# Substitutions in a nanobody against RimM

The target is the 16S rRNA processing protein RimM from a Bacillota bacterium.

Target sequence: MVNELTLLIPIAMKSVVTANLRQELTDEIQEGISQMDLEIQQIEFQGRRALSALEREDLKSAMAFRGRIEEEKKKRTDMKSELLAKIEEINALPEGTEIQRGTVQAQVVVAPGTDLAALSRSELLIKDGIILEIRSETK

Starting nanobody, numbered sequentially along the chain: EVQLQASGGGLVQAGGSLRLSCAASRSSAYPLRMGWYRQAPGKQRELVASIKLNLKTNYPDSVKGRFAISRDNAENTVYLQMNSLKPEDTAVYYCNTEDEYFGDFWGQGTQVTVSS

Folding the sequences together gives this model.
Amino acid sequence: MVNELTLLIPIAMKSVVTANLRQELTDEIQEGISQMDLEIQQIEFQGRRALSALEREDLKSAMAFRGRIEEEKKKRTDMKSELLAKIEEINALPEGTEIQRGTVQAQVVVAPGTDLAALSRSELLIKDGIILEIRSETK
Amino acid sequence: EVQLQASGGGLVQAGGSLRLSCAASRSSAYPLRMGWYRQAPGKQRELVASIKLNLKTNYPDSVKGRFAISRDNAENTVYLQMNSLKPEDTAVYYCNTEDEYFGDFWGQGTQVTVSS
């Protein structure tokens, strides 16, 4: 007779905003900004070469191609603007703010009467890589 | 909320190849990290590949050298090229985005079945 079942459920992980976490997040965003700058440079270099060849052979096609170059550059400059805004957002968070960082799977035993929703609302609170608190709405 | 659409799964013979793709909606800022996970029946979900905006990648040893992840930052799309497939690669493959500030978002899975 089976009156119990073991389930895997996702448990929220939250991190406390610290100076270290802020630095880690902004460093990763800066690397993304650097990648966008690199892609813009590549578009400009390759686009200029191809455009020069087209201008000598077909001016109408060259004008259309110039438009595509500007569109591809705009995608990257727009992304940079969003990443810069994200840095500002992170830097504005008060230390001690809790932010969602993902989930982990937890093994739980369930039986008739188990409040499954309460189990799924459990959380891990992490500060600088250390579990600071395990929050549970069950006993 | 980011919505993710994964495609490209299917049935393939051992030694074959598949290419998965996953596009994220443009309702938010570009994801800092995108990745692929897989879950076989009775097993825990495991990382298969991840890629950052700066194009740095990470793979577990079980797929290193056989799988390649790439992303198109402008289209907010991630790809997984799977080569030299083995029956033990059979699983549901999930793409995800990770916003280190706002958490994870997951797509619906796509089934990959590798026959011996």

All structures are computed, and every gain, loss or tie in binding is a prediction rather than a measurement.

## N54L, Y101L and G103T

Compared with the starting design, N54L, Y101L and G103T are predicted to bind worse. Originally, N54 in CDR2 hydrogen-bonds to target E31, while in CDR3, Y101 rests on target L93 and I99 and G103 only grazes the target. Leucine cannot make that hydrogen bond, but the variant has no reliable pose, so the cause stays open.

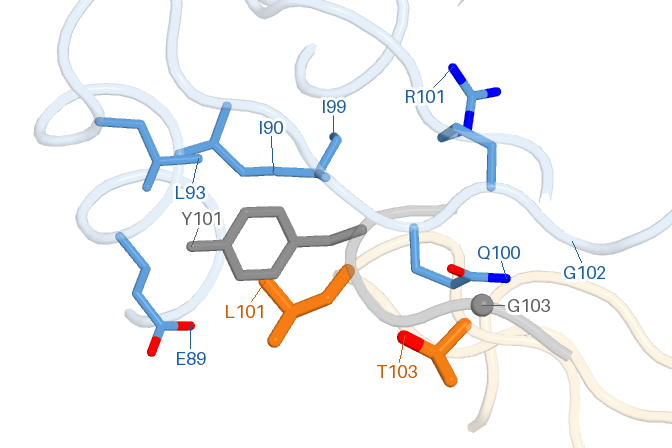
Y101L and G103T, laid onto the earlier pose near target L93, I99 and Q100, with old side chains gray, new ones orange and target residues blue. Throughout, dashed lines are the polar contacts of just the one model drawn; the text goes by what most predictions agree on, which may be fewer bonds.

## L32Q, L55K and E100R

With L32Q, L55K and E100R in place, the binder appears to underperform the running best. L32 in CDR1 normally lies against target E28 and I29, L55 in CDR2 against target Q35, and E100 in CDR3 forms a salt bridge with target R101. The charge reversal would remove that bridge, though the pose is too uncertain to blame any one substitution.

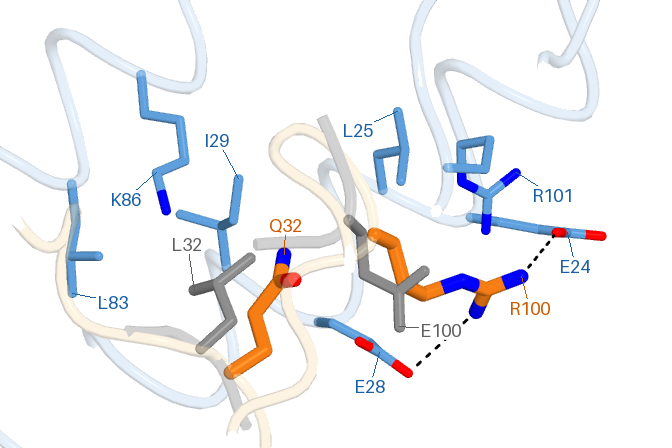
E100R and L32Q beside target L25, E28, I29 and R101.

## Y101I and D104E

With Y101I and D104E introduced, predicted affinity falls. Isoleucine replaces the ring that covers target L93 and I99, and glutamate lengthens a CDR3 residue that hardly reaches target G102 and T103. No dependable pose emerges to explain the loss.

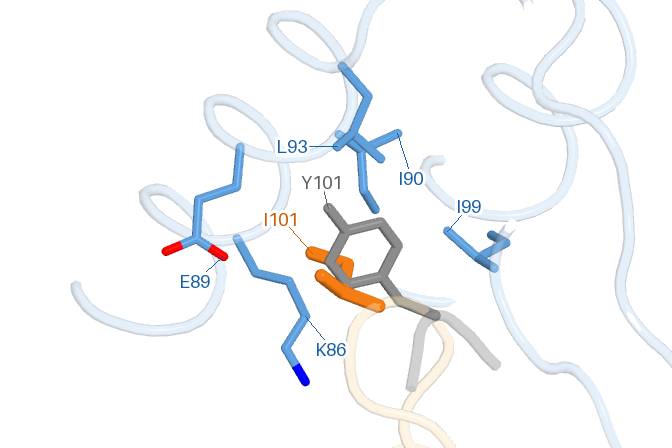
Y101I near target I90, L93 and I99.

## Y101T and F102R

When Y101T and F102R are modeled, the complex is greatly stabilized. Binder T101 trades the tyrosine's packing for a hydrogen bond to target K86, while binder R102 stays peripheral, as the phenylalanine was. Binder E100 gains packing against target I29 and K86. A smaller residue at 101 may let CDR3 settle closer, although the two substitutions are not separated. Both carry forward in the new running best.

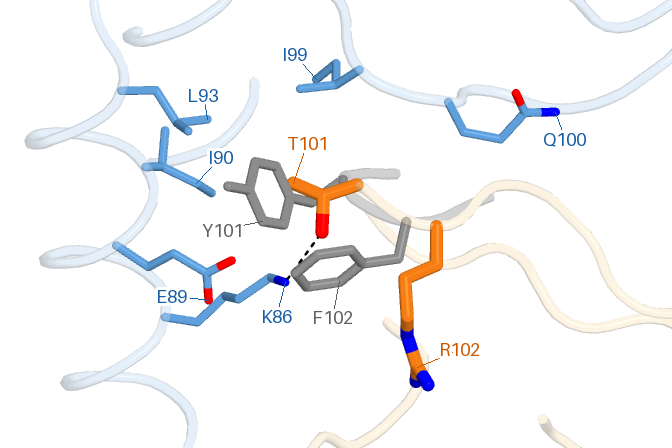
Y101T and F102R near target K86, E89, I99 and Q100.

## L32R, N54R and R102Y

L32R, N54R and R102Y render the binder a far weaker predicted partner. Long, charged side chains replace the leucine against target I29 and the asparagine bonded to target E31, and the peripheral position 102 becomes aromatic. Acidic target residues nearby evidently do not guarantee that arginine fits, but there is no trustworthy pose to show why.

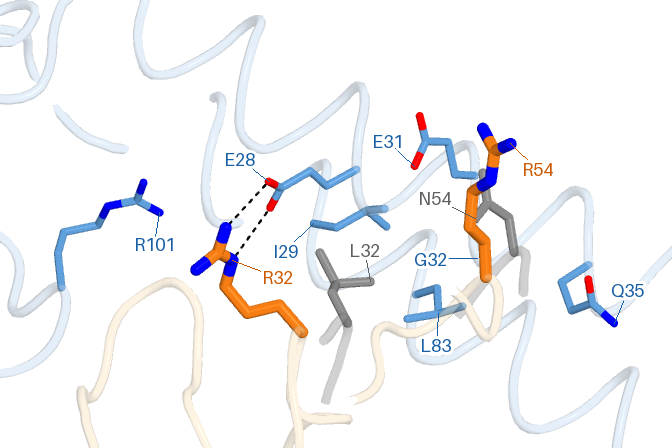
L32R and N54R near target E28, I29 and E31.

## S28Y, L53H and D104S

Against the running best, S28Y, L53H and D104S are predicted to be far worse. In CDR2, H53 keeps the leucine's contact with target G32 but loses target L83. Binder Y28 in CDR1 finds no steady partner, and binder S104 loosens from target G102. Despite new salt bridges elsewhere, binder R33 loses its bridge to target E28, and framework N73 its hydrogen bond to target E39. Histidine may fit the hydrophobic site poorly.

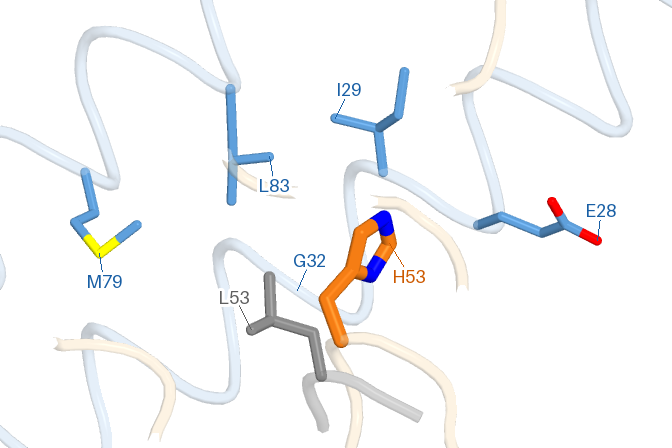
L53H near target G32, M79 and L83.

## L53W and E100Y

With L53W and E100Y in place, the binder appears to fall far short of the running best. Binder W53 keeps target G32 and L83 and adds M79. Binder Y100, however, only skims the surface, giving up packing on target I29 and K86 and a backbone hydrogen bond to target R101. Binder N73 again loses target E39. Either ring may be too bulky for its site.

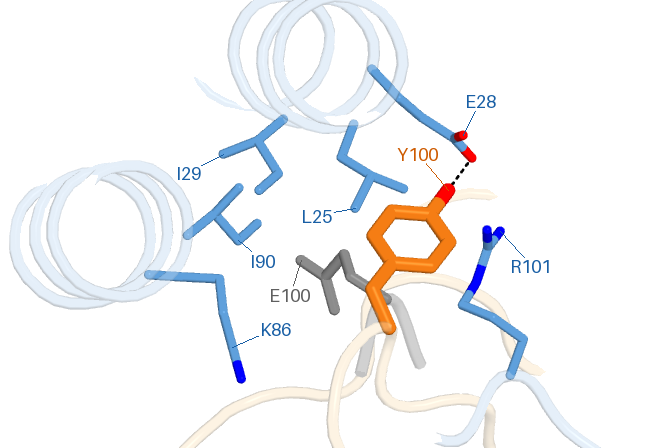
E100Y near target L25, I29, K86 and R101.

## L32Q and L55V

With L32Q and L55V introduced, computed affinity drops. Binder V55 still meets target Q35, but binder Q32 retains only target E28 and loses I29. Binder E100 also comes away from target K86. A polar amide is plausibly a poor replacement for leucine against an isoleucine.

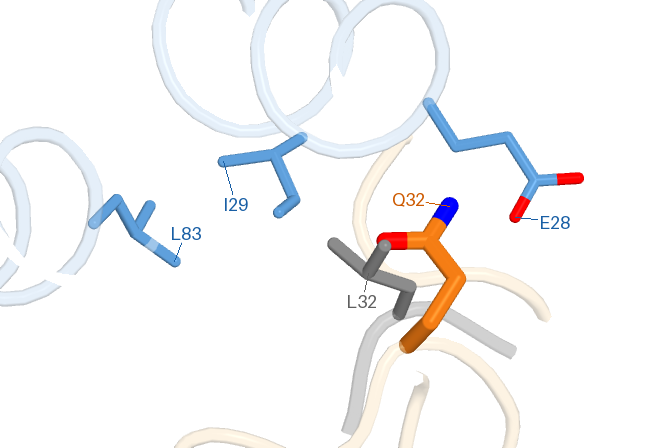
L32Q near target E28, I29 and L83.

## L55M and T101L

When L55M and T101L are modeled, the stability of the complex is about unchanged. Binder M55 only brushes target Q35 and E39. Binder L101 exchanges the hydrogen bond to target K86 for packing on target E89 and I90. Binder R102 gains a salt bridge to target E89, while binder E100 loses its backbone bond to target R101. These changes may cancel, and the running best stays.

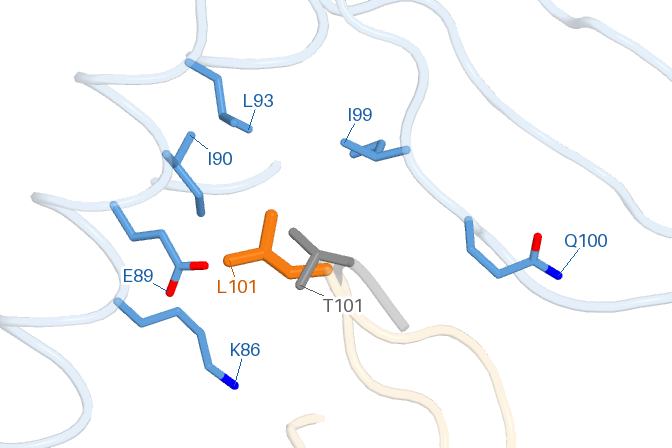
T101L near target K86, E89 and I90.

## S28N, P31L and E100Q

S28N, P31L and E100Q render the binder more potent in predicted binding. The CDR1 substitutions add no direct contact: position 28 still grazes target E82, and position 31 has no steady partner. Binder Q100 packs against target L25 and I29, hydrogen-bonds to target E28 and the L25 backbone, and keeps the backbone bond to target R101. Removing a negative charge near target E28 may help, though that change is not isolated. All three carry forward.

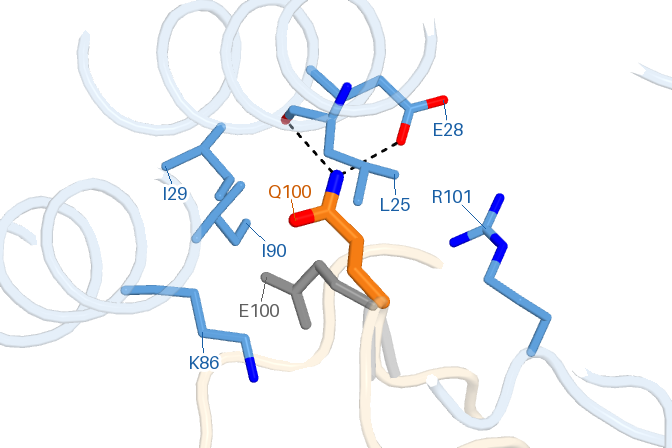
E100Q near target L25, E28, I29 and R101.

## L32Q, T101L and D104E

Relative to the new running best, L32Q, T101L and D104E are predicted to be worse. Binder Q32 nearly loses target E28, binder L101 again shifts from target K86 to E89 and I90, and binder E104 drops the bond to the target T103 backbone. Binder Q100 loses its bonds to target L25 and R101. Since T101L was tolerated alongside L55M, the recurring L32Q is a likelier suspect.

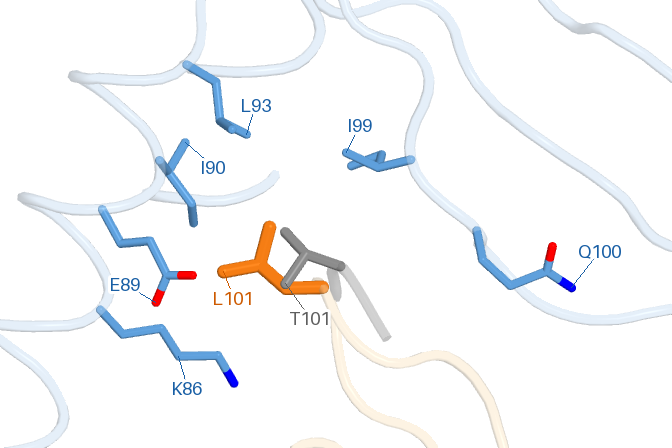
T101L near target K86, E89, I90 and I99.

## Y30F and L55I

With Y30F and L55I in place, the binder appears much weaker than the running best. Both look conservative, yet position 30 in CDR1 leaves target K86 and position 55 leaves target Q35. Binder L53 also loses target M36 and L83, and binder N54 its bond to target E31. The missing hydroxyl or the branching near the backbone may reposition the loops.

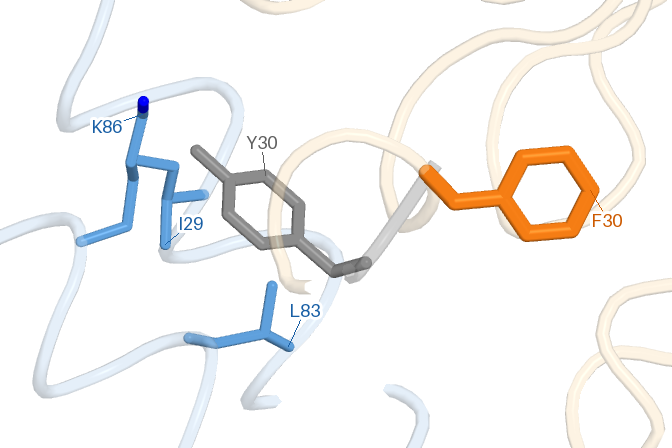
Y30F near target I29, L83 and K86.

## N54S, L55Q and Q100E

With N54S, L55Q and Q100E introduced, predicted affinity holds roughly steady. Binder S54 touches target E31 without a hydrogen bond, binder Q55 keeps target Q35, and binder E100 retains only packing on target L25. Binder K56 replaces K52 in the salt bridge to target E31. The contacts do not explain why these losses cost so little, and they caution against crediting the earlier gain to E100Q alone. The running best stays.

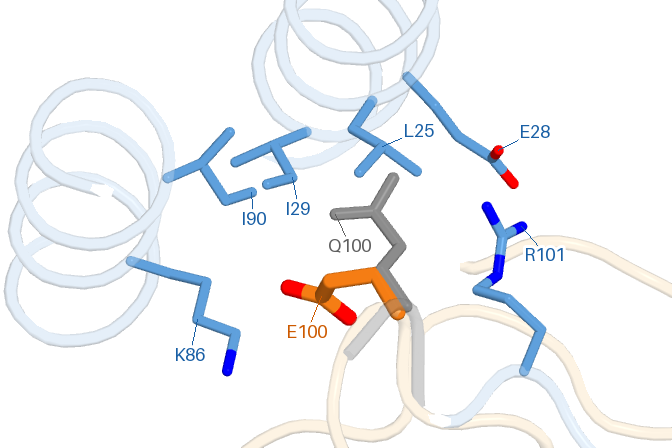
Q100E near target L25, E28, I29 and R101.

## K52Y, R102D and D104Q

When K52Y, R102D and D104Q are modeled, the complex is strongly destabilized. Binder Y52 in CDR2 forfeits the salt bridge to target E31, and binder Q104 loses the hydrogen bonds to target T103. Binder D102 removes a like-charge pairing with target K86 but forms no bridge. Lost polar contacts may contribute, as may placing an acid near target E89.

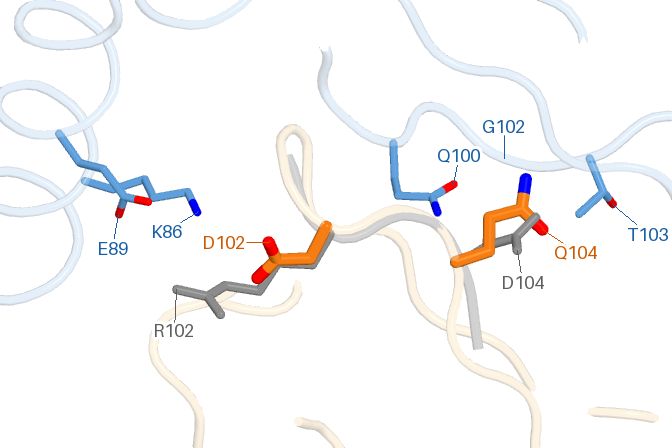
D104Q and R102D near target K86, E89, G102 and T103.

## Y30E, R33S and R102H

Y30E, R33S and R102H lower the binder's predicted potency. Binder E30 still lies against target K86 but brings a like charge close to target E89. Binder S33 in CDR1 loses the salt bridge to target E28, and binder H102 makes only glancing contact. A more negative binder probably suits these acidic patches less well.

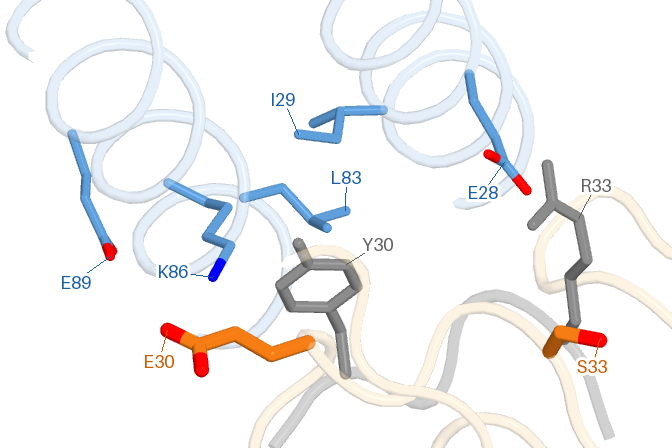
Y30E and R33S near target E28, K86 and E89.

## N28S, E98N and Q100L

Against the running best, N28S, E98N and Q100L are predicted to be better. The restored binder S28 now hydrogen-bonds to target E82 and the M79 backbone, unlike the original serine. Binder N98 in CDR3 reaches the target R101 backbone, where glutamate had no steady contact. Binder L100 packs against target L25, E28 and I29 and keeps its backbone bond to target R101. Leucine plausibly suits this greasy patch, but the credit is shared. The gain comes even though binder K52 loses its bridge and binder D104 its contacts. All three substitutions are kept.

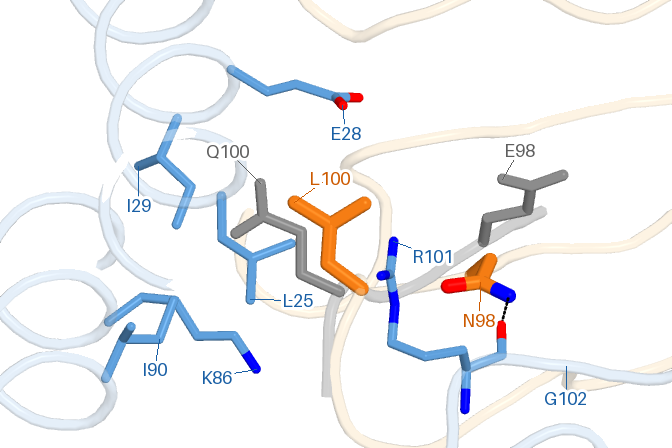
Q100L and E98N near target L25, E28, I29 and R101.

## The resulting design

This last variant is the overall best, with a confidently modeled interface and far better predicted binding than the start. Its net substitutions are P31L, E98N, E100L, Y101T and F102R.

Final sequence: EVQLQASGGGLVQAGGSLRLSCAASRSSAYLLRMGWYRQAPGKQRELVASIKLNLKTNYPDSVKGRFAISRDNAENTVYLQMNSLKPEDTAVYYCNTNDLTRGDFWGQGTQVTVSS

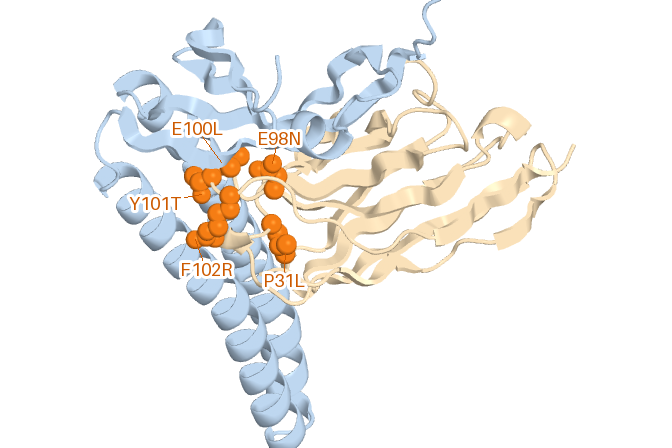
The whole final complex, with the target pale blue, the binder pale orange and side chains that differ from the start as orange spheres.

## What the predictions favor

The predictions favor medium-sized aliphatic side chains on the target's helices: binder L32 against I29 and L83, binder L53 against G32, M36 and L83, and binder L100 against L25 and I29. Glutamine also serves at 100.

Polar contacts surround this core. Binder S27 and S28 bond to target E82, R33 to target E28, N54 to target E31, and D99 and T101 to target K86. Binder R102 pairs with target E89, while framework N73 and E75 meet target E39 and K75. CDR3 also follows the target strand, with backbone hydrogen bonds at its Q100 and R101.

On the binder, the predictions discourage polar or charged residues at 32, rings at 53 or 100, and replacing Y30, R33 or K52. Position 55 tolerates methionine or glutamine, whereas variants with valine, isoleucine or lysine there lose ground. Because every variant combines substitutions, each preference remains an inference.